# Reading a Designed Interface, Change by Change: A Minibinder on a Glyoxalase-like Domain

The target is a glyoxalase-like domain protein from Nitrosocosmicus.

Target sequence: MSNNSLNTINYFELPSDNIEQLKGFYSSIFNWEFEKGNDTSDYWYVENAGIKGAILKRRNAEQKPTMYVEVNSLDECVGKAKTAGAEIVLDKQQVSEGYFAILKDPQQNIIGVWEPKS

Starting binder, a minibinder of 83 residues: DEEEELEEIVELIIAIIEEVLEENDDYDLEELAEEAVEKFKSHGYSISSLISAAYEAMFFALRNGSFDIWLVYQILQELLAEQ

Every structure and every verdict on binding in these notes is computed; none comes from an experiment.

## Step 1: L21M

Were the binder to take on L21M, the predicted result would be a large loss of binding compared with the running best, which at this point is the starting design. L21 sits on the binder's helix 1, where its side chain lies against the target's R59, a loop residue. With methionine there, the model settles on no dependable placement, so there are no new contacts to compare. Leucine and methionine are both nonpolar and similar in size, so the contacts alone don't explain so large a drop. The running best keeps L21.

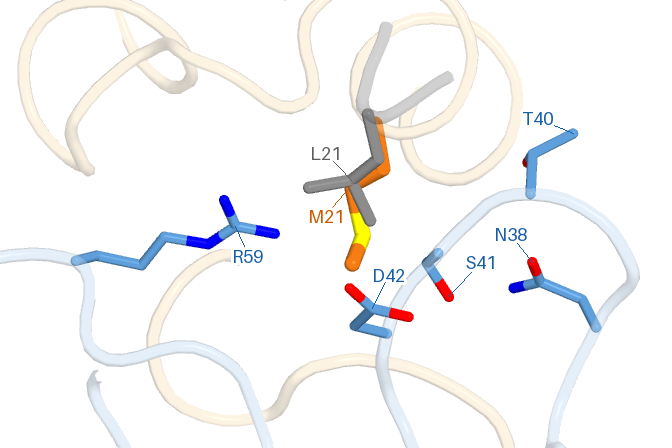
Close-up of L21M, with the old side chain in gray, the new one in orange and the target's N38, T40, S41, D42 and R59 in blue. Dashes in these pictures mark polar contacts in a single prediction; some don't hold up in repeat predictions, and the text doesn't count them.

## Step 2: R63K

The R63K mutation is predicted to compromise affinity for the target. Binder residue R63, on helix 3, rests against the target's W114. Lysine keeps that contact and the positive charge, and it even adds a salt bridge with the target's E97 and a backbone hydrogen bond to N10. D68 of the binder also gains a salt bridge with the target's R59. The losses fall in the loop after helix 1: the backbone hydrogen bonds from binder D25 to target K57 and R59 disappear, as does the one from binder Y27 to R59. A possible reading is that these losses outweigh the new charge pairs. R63 stays in the running best.

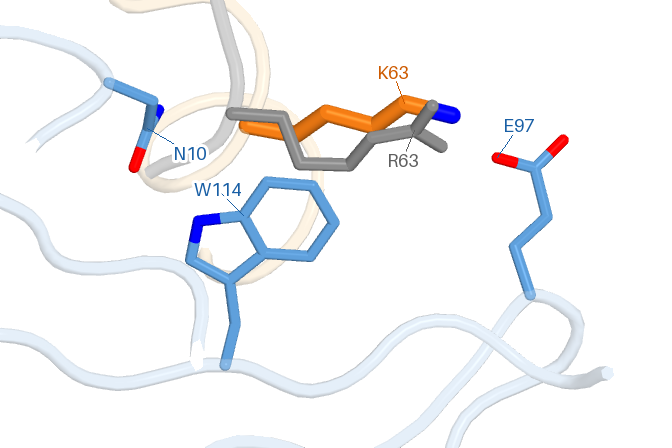
Close-up of R63K, with the target's N10, E97 and W114.

## Step 3: E18D/N24K

Assuming the binder acquires E18D/N24K, the complex with the target is predicted to be far less stable. Both positions are at the edge of the interface. On helix 1, E18 makes only light contact with the target's T40, and N24, in the loop that follows, only grazes R59. The changed binder has no reliable modelled pose, so its contacts can't be read. E18D shortens a side chain but keeps its negative charge, while N24K brings a positive charge near the target's positive R59. That repulsion may contribute, but the two changes arrive together and neither can be blamed alone. Both are dropped.

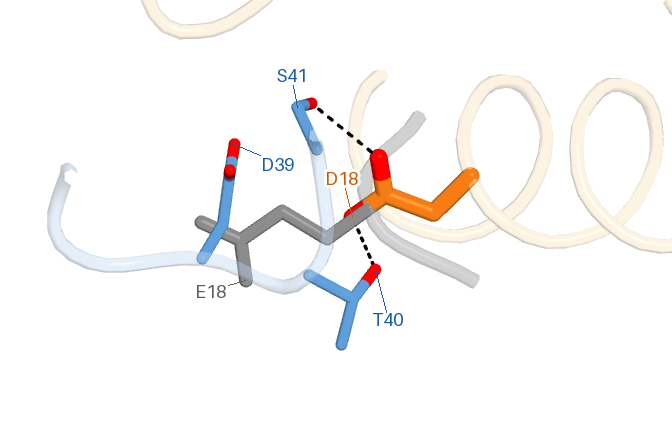
Close-up of E18D, with the target's D39, T40 and S41.

## Step 4: E22F

With E22F in place, binding to the target is predicted to be weaker than for the running best. E22 is on helix 1 of the binder, against the target's T40. Phenylalanine still reaches T40, but the backbone hydrogen bond from binder L62 to target N10, over on helix 3, is gone. A likely reason is polarity: a large nonpolar ring gains little beside a small polar threonine in a loop. The running best keeps E22.

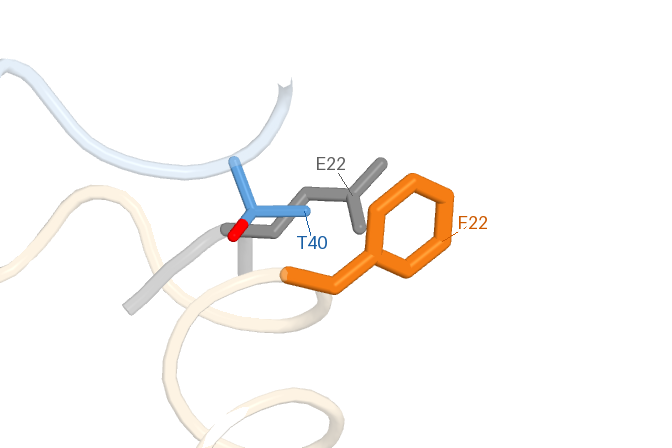
Close-up of E22F, with the target's T40.

## Step 5: Y55H

The binder is changed by Y55H. What follows for binding, according to the prediction, is severe impairment. Y55, on helix 3, lies across the target's L90, Q93 and F100, three residues on its strands. The histidine version gives no trustworthy pose, so what replaces those contacts is unknown. Histidine's ring is smaller and more polar than tyrosine's, which probably suits the largely nonpolar L90 and F100 less well. Y55 remains.

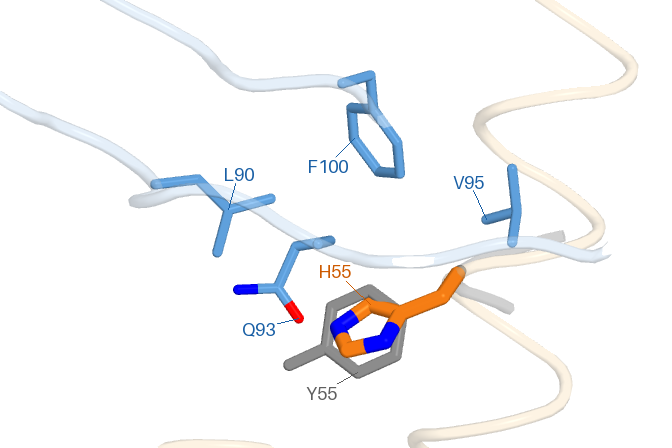
Close-up of Y55H, with the target's L90, Q93, V95 and F100.

## Step 6: I69L

Were the binder to take on I69L, the predicted result would be essentially no change in binding. I69 is near the start of helix 4 and rests on the target's Y68. Leucine does the same. The one contact lost is next door, where binder D68 no longer lies against target L56. Isoleucine and leucine have the same atoms in a different branching pattern, so a near tie is unsurprising. With nothing gained, the running best keeps I69.

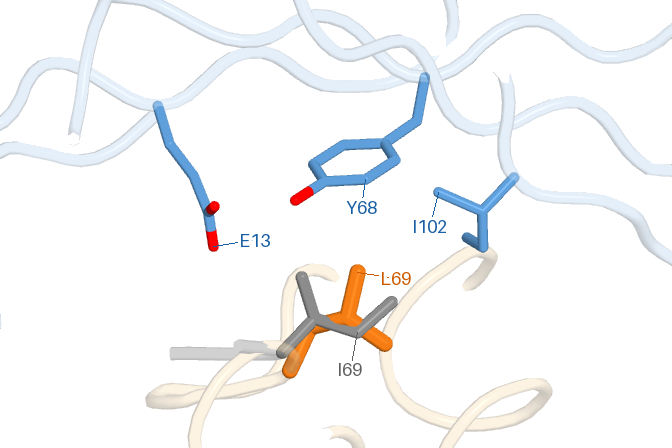
Close-up of I69L, with the target's E13, Y68 and I102.

## Step 7: L21M/E56Y

The L21M/E56Y mutation is predicted to compromise affinity for the target badly. L21M returns here from step 1, now joined by a change on helix 3. E56 of the binder is a busy residue: it lies against the target's V95 and S96, and its side chain hydrogen-bonds to both the side chain and the backbone of S96. Tyrosine removes the negative charge and the carboxylate behind those bonds, but the pair yields no clear pose to show what takes their place. L21M alone already brings a large predicted loss, so this step can't say how much E56Y adds. Neither change is kept.

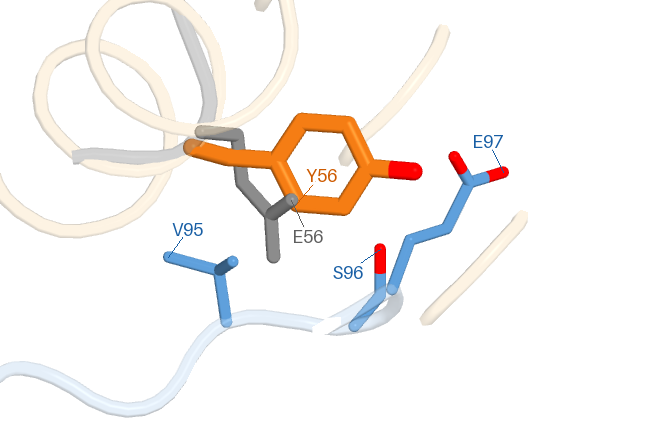
Close-up of E56Y, laid onto the earlier design's pose, with the target's V95, S96 and E97.

## Step 8: F60H

Assuming the binder acquires F60H, the complex with the target is predicted to be much less stable. F60 is on helix 3, yet it has no lasting contact with the target, so the interface doesn't explain the result. No dependable pose emerges for the histidine version either. One inference is that F60 helps hold the binder's own helices together, a job for which a more polar ring would be poorly suited. F60 stays.

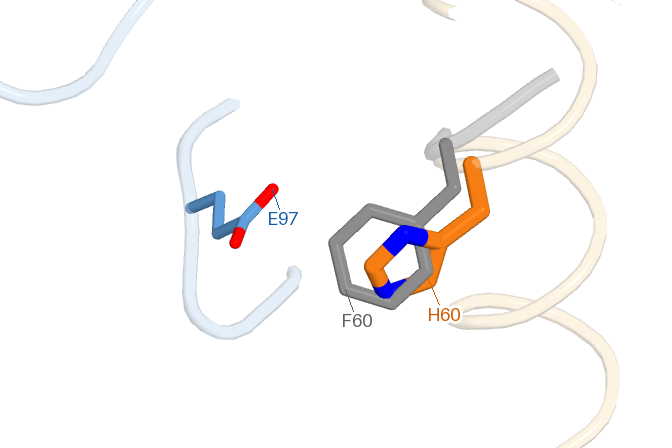
Close-up of F60H, with the target's E97.

## Step 9: F59Y

With F59Y in place, binding to the target is predicted to be stronger than for the running best. F59, in the middle of helix 3, lies among the target's V95, E97, G98, Y99, F100 and W114. Tyrosine keeps every one of those contacts, and its side chain adds a hydrogen bond to the backbone of E97. The likely reason is simple: the aromatic ring stays, and the added hydroxyl finds a polar partner. F59Y is carried forward, and the running best now has Y59.

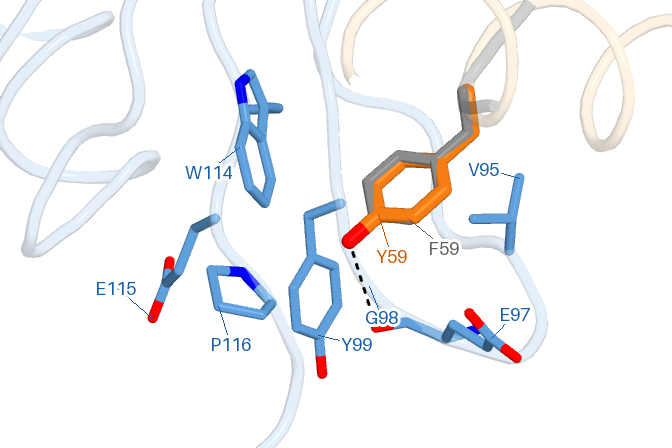
Close-up of F59Y, with the target's V95, E97, G98, Y99, W114, E115 and P116.

## Step 10: E56R/R63L

The binder is changed by E56R/R63L. What follows for binding is, by prediction, severe impairment. In the running best, E56 still lies against target V95 and S96 and hydrogen-bonds to S96. R63 now forms a salt bridge with the target's E97 as well as resting on W114. The changed pair has no readable pose. E56R reverses a charge, and R63L removes one that was paired with E97, so lost polar and charged contacts are a reasonable suspicion. The step can't divide the loss between the two. The running best keeps E56 and R63.

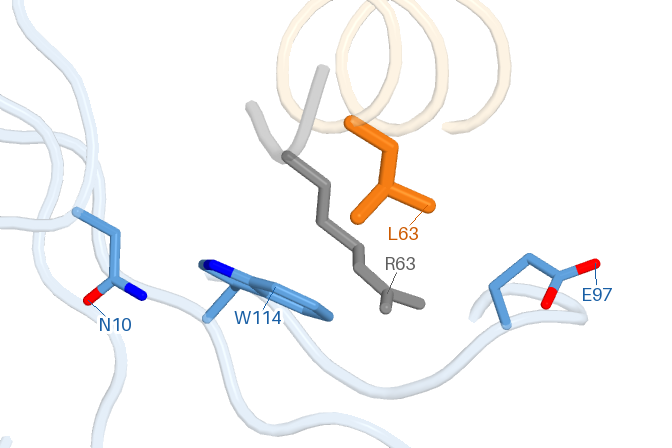
Close-up of R63L, with the target's N10, E97 and W114.

## Step 11: R63Y

Were the binder to take on R63Y, the predicted result would be a large loss of binding. This time position 63 changes alone. Arginine's salt bridge with target E97 can't survive in an uncharged tyrosine, and the model offers no confident view of how the new ring would sit near W114. Losing the positive charge probably hurts. Charge can't be the whole story, though, because lysine in step 2 keeps it and is still predicted to be worse than arginine. R63 stays.

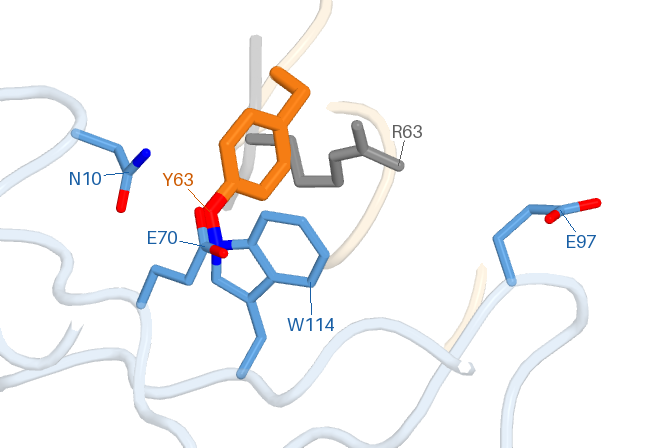
Close-up of R63Y, with the target's N10, E70, E97 and W114.

## Step 12: W70I

The W70I mutation is predicted to compromise affinity for the target sharply. W70 is on helix 4 of the binder, against the target's I102 and I110, both on strands. Isoleucine is nonpolar too, but it is much smaller and has no aromatic ring, so it probably covers less of this surface. That remains an inference, since the variant has no reliable pose. W70 is retained.

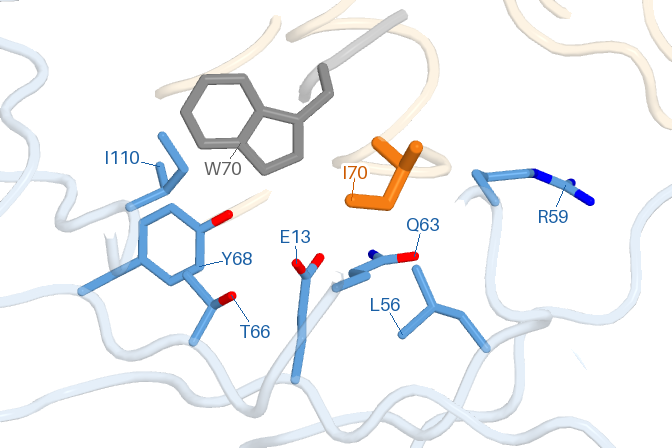
Close-up of W70I, with the target's E13, L56, R59, Q63, T66, Y68 and I110.

## Step 13: Y73L

Assuming the binder acquires Y73L, the complex with the target is predicted to be far more stable. Y73, one turn along helix 4 from W70, touches the target's V89. Leucine keeps V89 and adds I102. Other contacts shift too. Binder L29 gains a backbone hydrogen bond to target N60 and lies against Q63, while Y55 gains contact with F100. In exchange, L21 leaves R59, M58 leaves L90, and R63 gives up its salt bridge with E97. The simplest reading is that a compact, nonpolar side chain suits the nonpolar V89 and I102 better than tyrosine with its hydroxyl. The running best takes on Y73L.

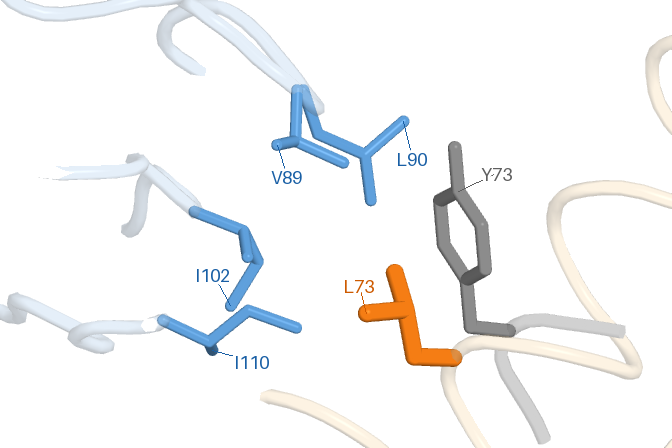
Close-up of Y73L, with the target's V89, L90, I102 and I110.

## Step 14: L29N

With L29N in place, binding to the target is predicted to be weaker than for the running best. L29, on helix 2, now lies against the target's R59, N60 and Q63, and its backbone hydrogen-bonds to N60. Asparagine keeps only R59 as a packing partner, and its side chain hydrogen-bonds to N60. Binder L21 returns to R59, but the backbone hydrogen bonds from binder N24 to target R59 and from binder I69 to target E13 are lost. Asparagine is shorter and more polar, so a plausible reason is that one side-chain hydrogen bond doesn't repay the lost packing. L29 stays.

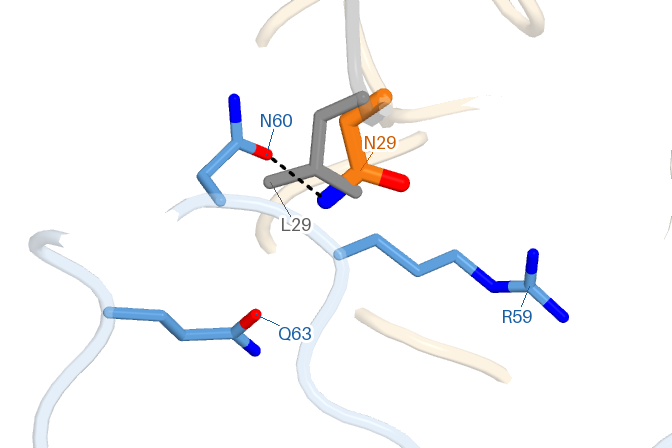
Close-up of L29N, with the target's R59, N60 and Q63.

## Step 15: Y59I

The binder is changed by Y59I. What follows for binding is a severe impairment, again as predicted. Y59 is the residue introduced in step 9, surrounded by target V95, E97, G98, Y99, F100 and W114 and hydrogen-bonded to the backbone of E97. Isoleucine has neither an aromatic ring nor a hydroxyl, so it can't make that bond and has less surface to offer its neighbors. This probably accounts for much of the loss, although no dependable pose exists to confirm it. Y59 remains.

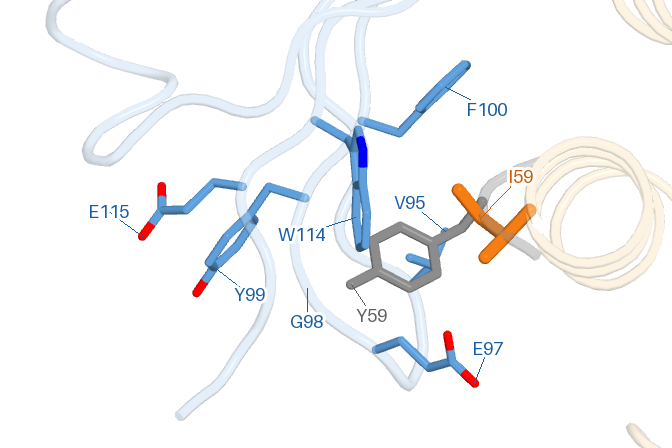
Close-up of Y59I, with the target's V95, E97, G98, Y99, F100, W114 and E115.

## Step 16: L62V/W70T

Were the binder to take on L62V/W70T, the predicted result would be a large loss of binding. L62, on helix 3, lies against the target's Y68, F100, I102, G112 and W114, and its backbone hydrogen-bonds to N10. W70 now rests on Q63 and I110, with a side-chain hydrogen bond to T66. Both changes trim nonpolar bulk, and W70T also removes a ring, so lost coverage is a fair guess. The model gives no firm pose, and the shares of the two changes can't be separated. Both original residues stay.

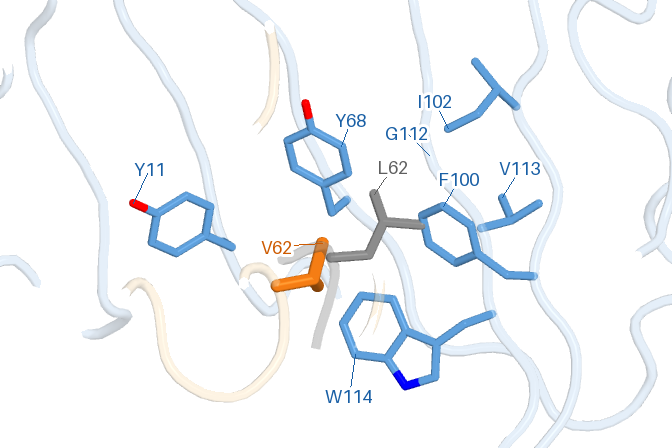
Close-up of L62V, with the target's Y11, Y68, F100, I102, G112, V113 and W114.

## Step 17: S66G/W70Y

The S66G/W70Y mutation is predicted to boost affinity for the target. S66, in the loop between helices 3 and 4, only brushes the target's Y43 and Y45. As glycine, it makes a backbone hydrogen bond to Y43. At position 70, tyrosine holds on to Q63 and I110, lies against T66 in place of the old hydrogen bond there, and uses its side chain to hydrogen-bond to the backbone of K64. The backbone hydrogen bond from binder N64 to target K52 is lost. Tyrosine keeps an aromatic ring at position 70 while offering a hydroxyl to polar surroundings, which may help. Still, the two changes come together, so neither earns the credit alone. The running best now carries both.

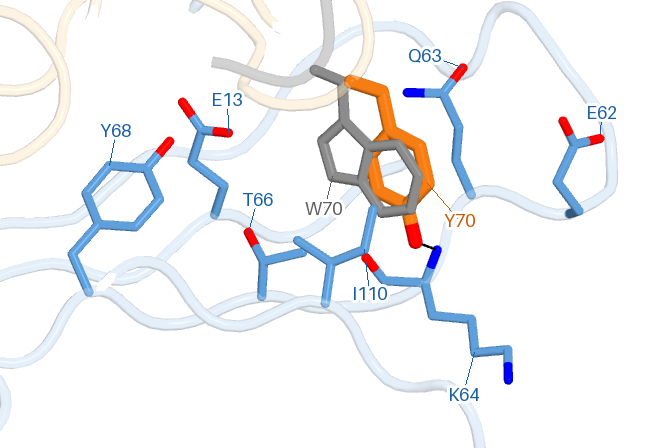
Close-up of W70Y, with the target's E13, E62, Q63, K64, T66, Y68 and I110.

## Step 18: L29N/Y55L

Assuming the binder acquires L29N/Y55L, the complex with the target is predicted to be less stable. N29 keeps its packing on target R59 and its backbone hydrogen bond to N60, and its side chain now hydrogen-bonds to N60 and Q63. L55 still lies against Q93 and F100 but no longer touches L90. Elsewhere, binder G66 gains a backbone hydrogen bond to target Y45 and D68 moves away from the like charge of E13, while L62 loses G112 and I69 loses its backbone bond to E13. Extra hydrogen bonds again fail to make up for reduced packing, or so it seems. L29N alone is already unfavorable in step 14, so the part played by Y55L stays open. Neither change is adopted.

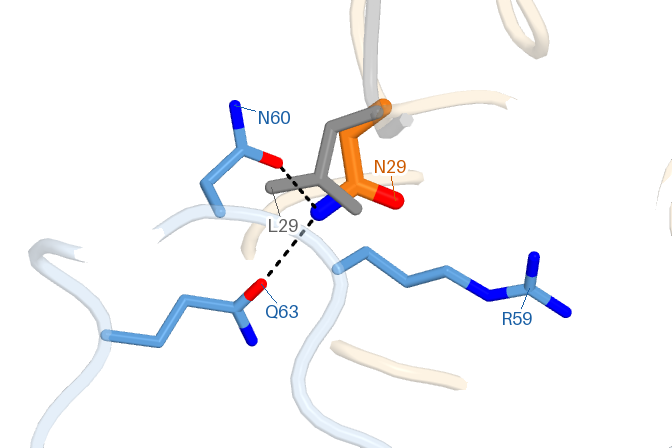
Close-up of L29N, with the target's R59, N60 and Q63.

## The best design

The best design carries F59Y, Y73L, S66G and W70Y, and its predicted binding is far stronger than that of the starting design.

Final binder sequence: DEEEELEEIVELIIAIIEEVLEENDDYDLEELAEEAVEKFKSHGYSISSLISAAYEAMYFALRNGGFDIYLVLQILQELLAEQ

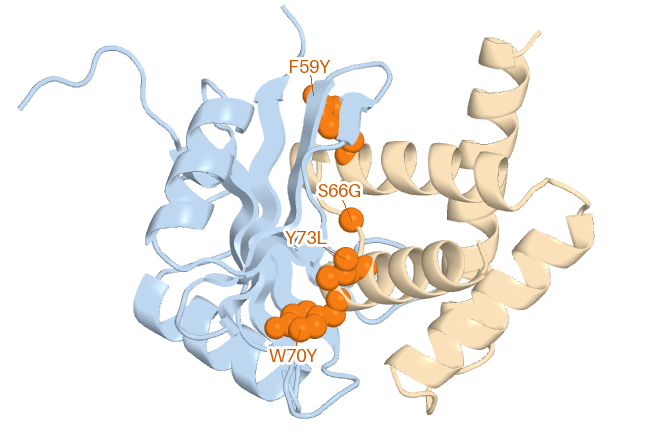
The whole final complex, with the target in pale blue, the binder in pale orange and the side chains that differ from the start as orange spheres.

## What this target wants from a binder

The predictions favor a binder that covers the target's nonpolar strand surface with helices 3 and 4 and satisfies the polar groups around its rim.

On helix 3, position 59 is central. It favors an aromatic ring with a hydroxyl: tyrosine improves on phenylalanine, and isoleucine fares far worse. Position 55 favors tyrosine over histidine, while leucine there is tested only beside L29N. Position 63 favors arginine, since both lysine and tyrosine are predicted to be worse. E56, with its hydrogen bonds to target S96, looks worth keeping, as does the broad nonpolar contact of L62, but each is changed only in company, so the evidence is indirect.

On helix 4, position 73 favors compact, nonpolar leucine against target V89 and I102. Position 70 appears to want an aromatic residue. Isoleucine does badly there, threonine fails alongside L62V, and tyrosine succeeds alongside S66G. Position 69 accepts isoleucine or leucine about equally.

Around the R59 loop, position 29 favors leucine over asparagine, and position 22 favors glutamate over phenylalanine. L21 also seems best left alone, though its contact with R59 can't be the reason by itself, because that contact disappears in the much improved Y73L design.

The things to avoid, then, are small or polar replacements where the binder covers nonpolar strands, loss of the positive charge at 63, and trading packing for a hydrogen bond at 29. F60 adds a broader caution: a residue that doesn't touch the target can still matter greatly to the prediction.